Mutating a helical minibinder against a Pseudonocardia cupin

Our starting design is a minibinder of 73 residues that lays three helices against a cupin domain-containing protein from Pseudonocardia. Every structure and binding outcome here is computed, and nothing is measured.

The binder starts as: VSETEKEFVELDERMLEVMYRMEDAKSKEELREAYEEYLRIFDEYDELYEKNGGLDPEERRRIRVALLARRRQ

The target reads: MAERATVVGKPDTGEYASIQGQALTPMITAETAGSHRISGGSVRMPPGGVSRTHVHAESDIIVAVVSGEAATVVWQDGEPTVLPHSVEEMCYVPAGIPHCAVNLSLTEPVFALEFRTDPKFNEDVVLRPELEEQARAVVGELRAAPVPVD

Folding the sequences together gives this model.
Amino acid sequence: MAERATVVGKPDTGEYASIQGQALTPMITAETAGSHRISGGSVRMPPGGVSRTHVHAESDIIVAVVSGEAATVVWQDGEPTVLPHSVEEMCYVPAGIPHCAVNLSLTEPVFALEFRTDPKFNEDVVLRPELEEQARAVVGELRAAPVPVD
Amino acid sequence: VSETEKEFVELDERMLEVMYRMEDAKSKEELREAYEEYLRIFDEYDELYEKNGGLDPEERRRIRVALLARRRQ
Repeated sequence: MAERATVVGKPDTGEYASIQGQALTPMITAETAGSHRISGGSVRMPPGGVSRTHVHAESDIIVAVVSGEAATVVWQDGEPTVLPHSVEEMCYVPAGIPHCAVNLSLTEPVFALEFRTDPKFNEDVVLRPELEEQARAVVGELRAAPVPVD
Repeated sequence: VSETEKEFVELDERMLEVMYRMEDAKSKEELREAYEEYLRIFDEYDELYEKNGGLDPEERRRIRVALLARRRQ
């Protein structure tokens, strides 16, 4: 674990696939900068990519899209809501809120920066498989209704 | 590196490869085929995870470190 320092976070830690199905590259973490309360890194989603539905058990998340077309599907009050967010916008996901990340494009990747109150970046993810059928239905509607949704 | 860590590293490498196949797809059929593999790999992660009694975050981090070590020149 690094001692706390003012640093420029670099994408030289390497990319890995998260359990929720996104390609992650951590940059500012407890390991790289000694951060106590936050972390930051990048997320890449391929064309057609949809993360598995999950929560971050204890951490808040901010997503800022750098390029591509993204949406976050969130479950508030038991119903899914689609929140598109584009370049220059941010999406806030509080701890414990079920969500999935969607690349709205079938041709272009999404590249985004993510900031999390988990200093180890992606350590508190809990999958919500019981929501996956709803997630797939919502995503199908976003992509010009491959299946009608009642 | 344990046999378990090797299995997870190999699955992670396959998942990243599939993600880049999706990015590089030249047709809807190529994208669909890669996406179907992407979904199958989620099932393989879950099976491997259950087979090993679950992995806590530290074990997942060690697997990530092992993957990155294999990618260095």

In the first helix, L16 and M19 cover the target around Y16, A17 and A23, while E23 pairs with target R44. The second helix brings F42 and D46 to target R52, and the third offers R61 and R64 to target E31. Mutations are always in the binder, and each candidate is compared with the parent sequence, the best design so far.

We begin with E to T at position 23 and R to E at position 64. Predicted binding is sharply reduced, and the binder cannot be placed reliably. Both original residues form salt bridges, to target R44 and E31 respectively. Losing these while putting an acid near E31 is a plausible cause, though we cannot separate the two mutations.

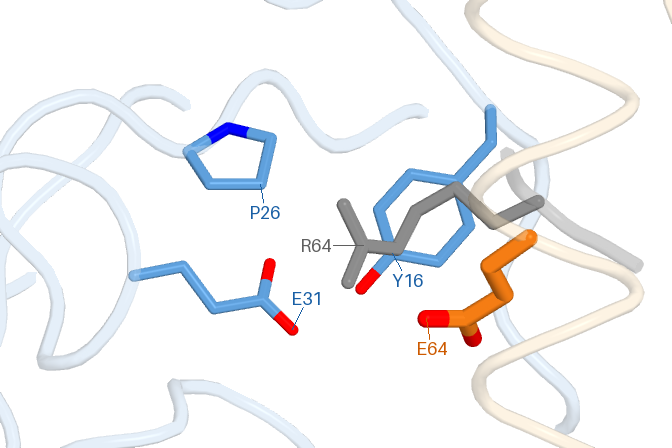
R to E at position 64, overlaid on the parent's pose near target Y16, P26 and E31, with the old side chain gray, the new one orange and target residues blue. Dashes in these pictures mark polar contacts in a single prediction; the text follows the consensus of the predictions, so the two can differ.

Next come L to Y at position 31 and F to H at position 42. Predicted binding is improved, and both are carried forward. Position 31 leaves target L106 to hydrogen-bond with the backbone of P47. Position 42 gives up target Q20 and G21, stays against R52, and bonds to the backbone of V50. Rings with polar groups may suit these exposed loops, though either mutation could be responsible.

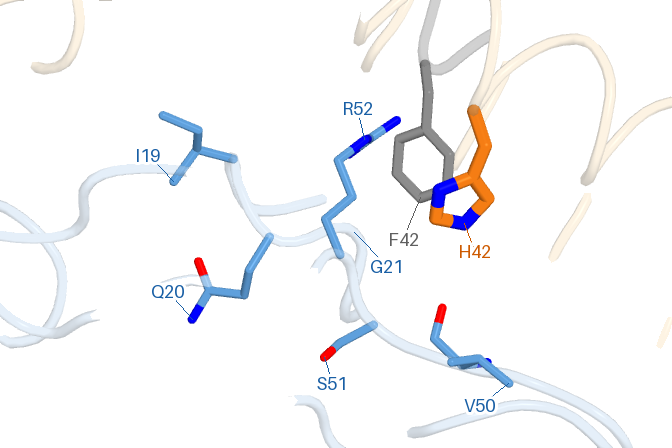
F to H at position 42, beside target Q20, G21, V50 and R52.

Now take Y to R at position 20 with H to Q at position 42. Predicted binding is essentially unchanged, so the parent sequence stays. Arginine loses the tyrosine's hydrogen bond and packing with target E15, while glutamine reproduces the histidine's contacts with target V50 and R52. Hydrogen bonding may matter more than a ring at 42.

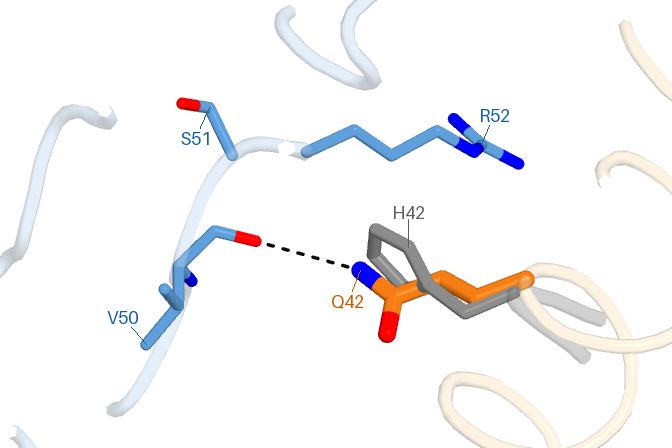
H to Q at position 42, beside target V50, S51 and R52.

With E to T at position 23 and Y to I at position 45, the candidate is about level with its parent and is set aside. Threonine loses the bridge to target R44 but still touches P109. Where tyrosine spans target I19, R52 and L127, isoleucine only grazes I19. The contacts do not explain why this costs so little.

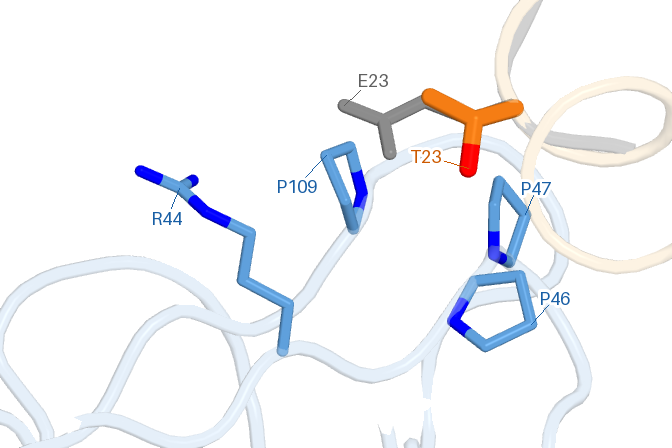
E to T at position 23, near target R44, P47 and P109.

Pair Y to L at position 31 with Y to I at position 45, and the candidate is predicted to bind far worse. Leucine returns to target L106, giving up the backbone bond to P47, and isoleucine reaches only target I19. Since the previous candidate tolerates that isoleucine, suspicion falls on position 31 or the combination.

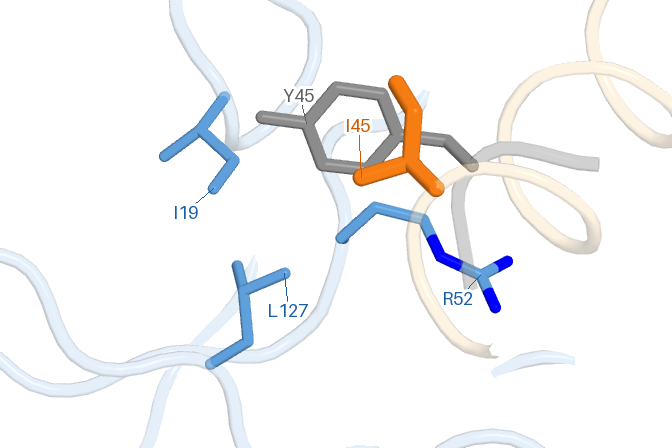
Y to I at position 45, facing target I19, R52 and L127.

We turn to M to F at position 22 and Y to A at position 45. This candidate is far inferior by the score, with no dependable docking arrangement. Phenylalanine may fit poorly where methionine meets target P46, and alanine is presumably too small to cover the tyrosine's patch.

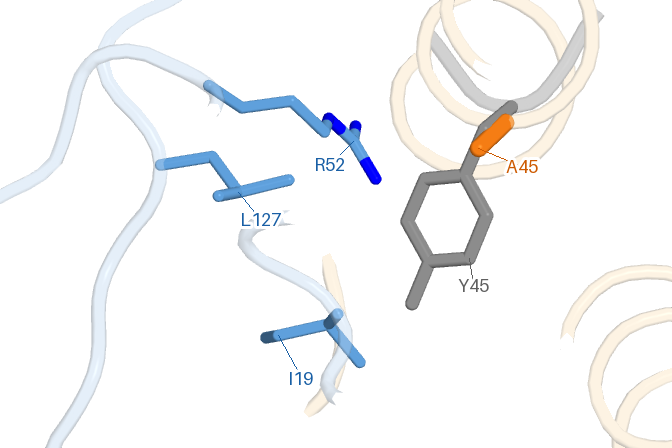
Y to A at position 45, facing target I19, R52 and L127.

What about L to T at position 68? Predicted binding hardly moves, and leucine stays. The smaller threonine lets go of target G14 but still rests on Y16, suggesting that the glycine contact is dispensable.

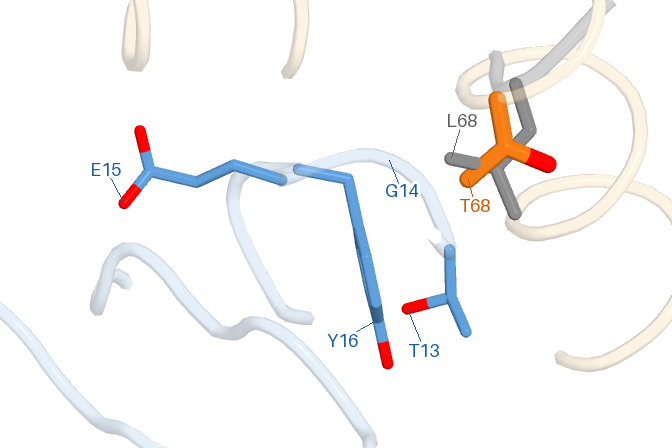
L to T at position 68, along target T13 through Y16.

Here is Y to I at position 45 alone. Predicted binding is about the same, and the parent is retained. Isoleucine keeps target I19 and loses R52 and L127; new contacts elsewhere, including binder F8 on target I19, may compensate. This strengthens the inference that losing binder Y31 drives the earlier drop, at least alongside isoleucine.

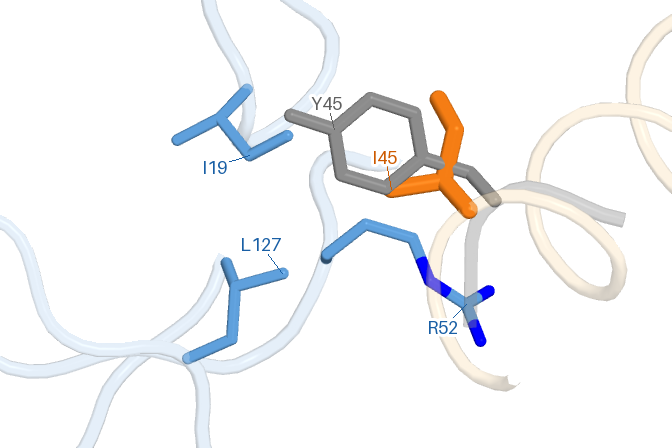
Y to I at position 45 as a single mutation, with target I19, R52 and L127.

The next mutation is D to N at position 46. It is predicted to bind better and enters the parent sequence. Aspartate forms a salt bridge with target R52 but also sits near the negative E132. Neutral asparagine settles against target P129 instead. Relief from repulsion apparently outweighs the lost bridge, so look at all of a charge's neighbours.

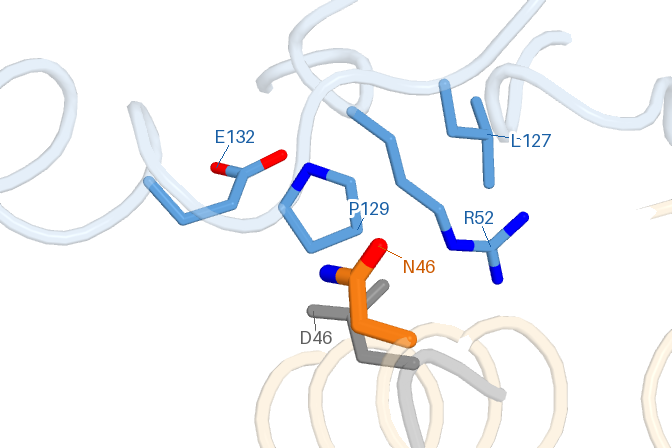
D to N at position 46, among target R52, P129 and E132.

Changing M to L at position 15 leaves predicted binding much as it is, and methionine remains. Both hydrophobic side chains lie on target A17, and leucine's extra touch on G21 brings no evident benefit.

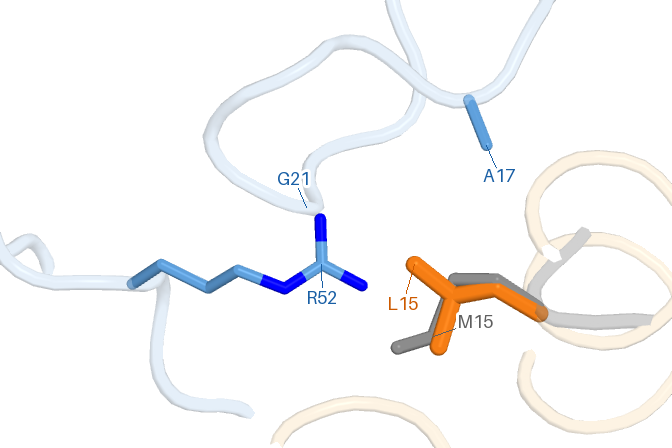
M to L at position 15, near target A17, G21 and R52.

Consider R to V at position 60 with L to M at position 67. The candidate is superior by the score and becomes the parent sequence. Arginine's bonds to the backbone of target E123 and V125 disappear, and valine merely brushes the surface. Methionine, like leucine, lies on target Y16. Binder P57 and R61 now reach target E123, so the helix may sit more comfortably, but neither mutation can be credited alone.

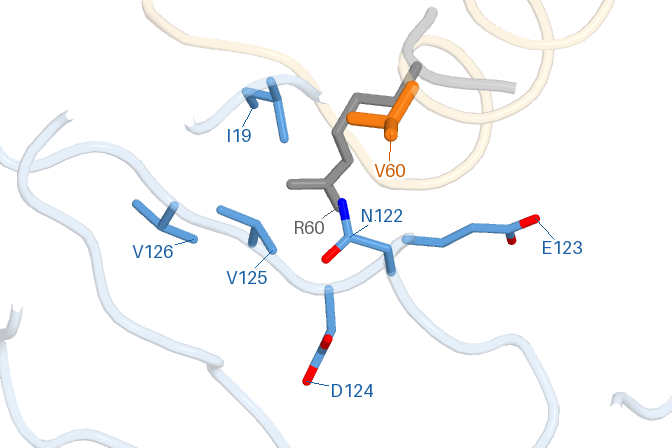
R to V at position 60, near target I19 and N122 through V126.

For D to E at position 12, predicted binding is effectively unchanged, and we keep aspartate. Either acid touches target A17, and the longer one finds no new partner.

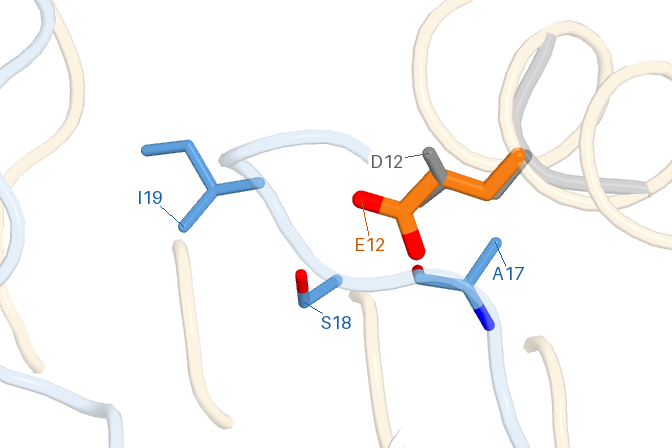
D to E at position 12, beside target A17, S18 and I19.

Then comes N to T at position 46, which roughly ties with the parent and is not adopted. Threonine meets target P129 just as asparagine does, consistent with a preference for a small, neutral side chain here.

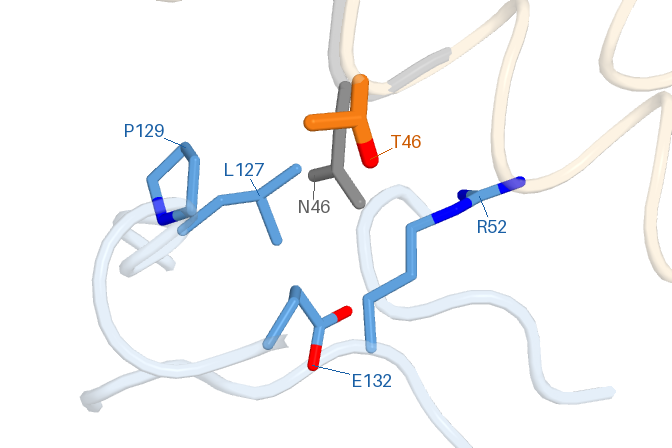
N to T at position 46, among target R52, P129 and E132.

Combining M to I at position 22 with R to S at position 61 makes no clear difference to predicted binding, so neither is kept. Isoleucine preserves the contact with target P46, and serine replaces packing against target E123 with a hydrogen bond. Keeping the same partners may explain the tolerance.

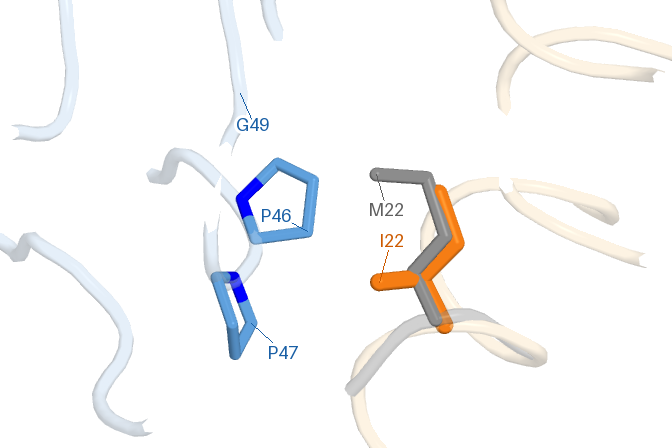
M to I at position 22, near target P46, P47 and G49.

Now we have Y to E at position 49 and L to F at position 68. Predicted binding is greatly reduced. Glutamate gains a salt bridge to target R52 but loses the tyrosine's contact with I19 and its bond to the L127 backbone. Binder H42 also loses target R52, so the new bridge may disrupt an existing network. Phenylalanine may contribute too, since it leaves target G14 and Y16 and only skims T13 and E31.

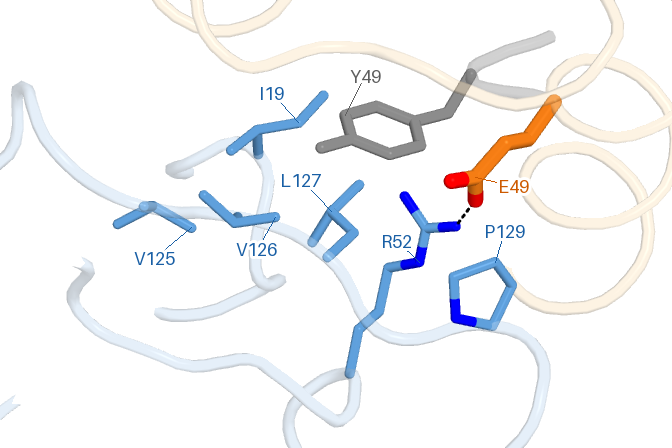
Y to E at position 49, with target I19, R52, L127 and P129.

Another candidate carries E to K at position 23 and E to P at position 50. It is predicted to bind much worse. Lysine replaces the bridge to target R44 with a like charge. Proline loses the contact with target P129 and may distort the second helix, where binder Y45 and N46 also shed contacts. Either could account for the drop.

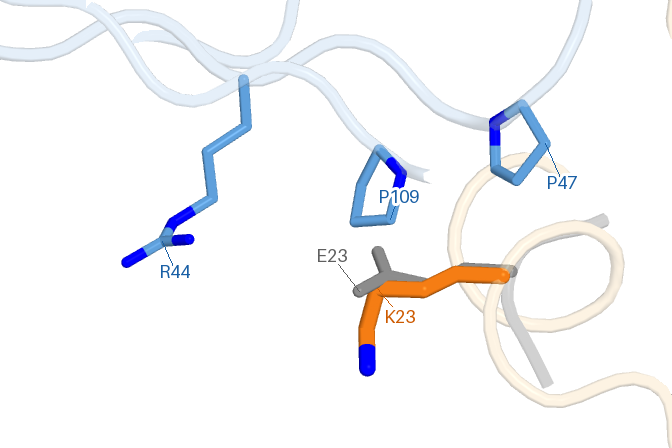
E to K at position 23, near target R44, P47 and P109.

The best design overall therefore carries Y31, H42, N46, V60 and M67. It is predicted to bind far better than the start, with a confidently modelled interface.

Its sequence is: VSETEKEFVELDERMLEVMYRMEDAKSKEEYREAYEEYLRIHDEYNELYEKNGGLDPEEVRRIRVAMLARRRQ

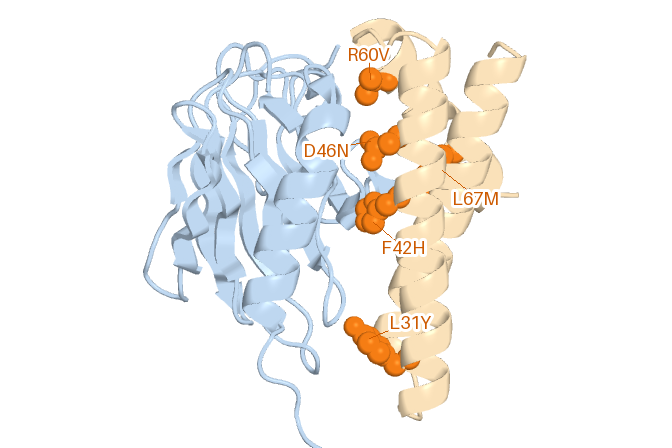
The final complex, with the target pale blue, the binder pale orange and the mutated side chains as orange spheres.

So what does this target want? The predictions favor a second helix whose side chains both pack and hydrogen-bond to exposed backbone: binder Y31 to target P47, Y38 and H42 to target V50, and Y49 to target L127. Glutamine appears workable at 42, isoleucine can replace tyrosine at 45 while Y31 remains, and position 46 does better neutral than acidic near target E132.

On either side, the favored design keeps hydrophobic residues at 16, 19, 22, 67 and 68 around target Y16 and P46, an acid at 23 facing target R44, and a base at 64 facing target E31 and E123. Threonine is tolerated at 68 and, in one pairing, at 23. The warnings all come from paired mutations and are less certain, but the predictions argue against reversing the charges at 23 or 64, removing tyrosine at 31 or 49, shrinking 45 to alanine, placing phenylalanine at 22 or 68, and putting proline at 50 in the second helix.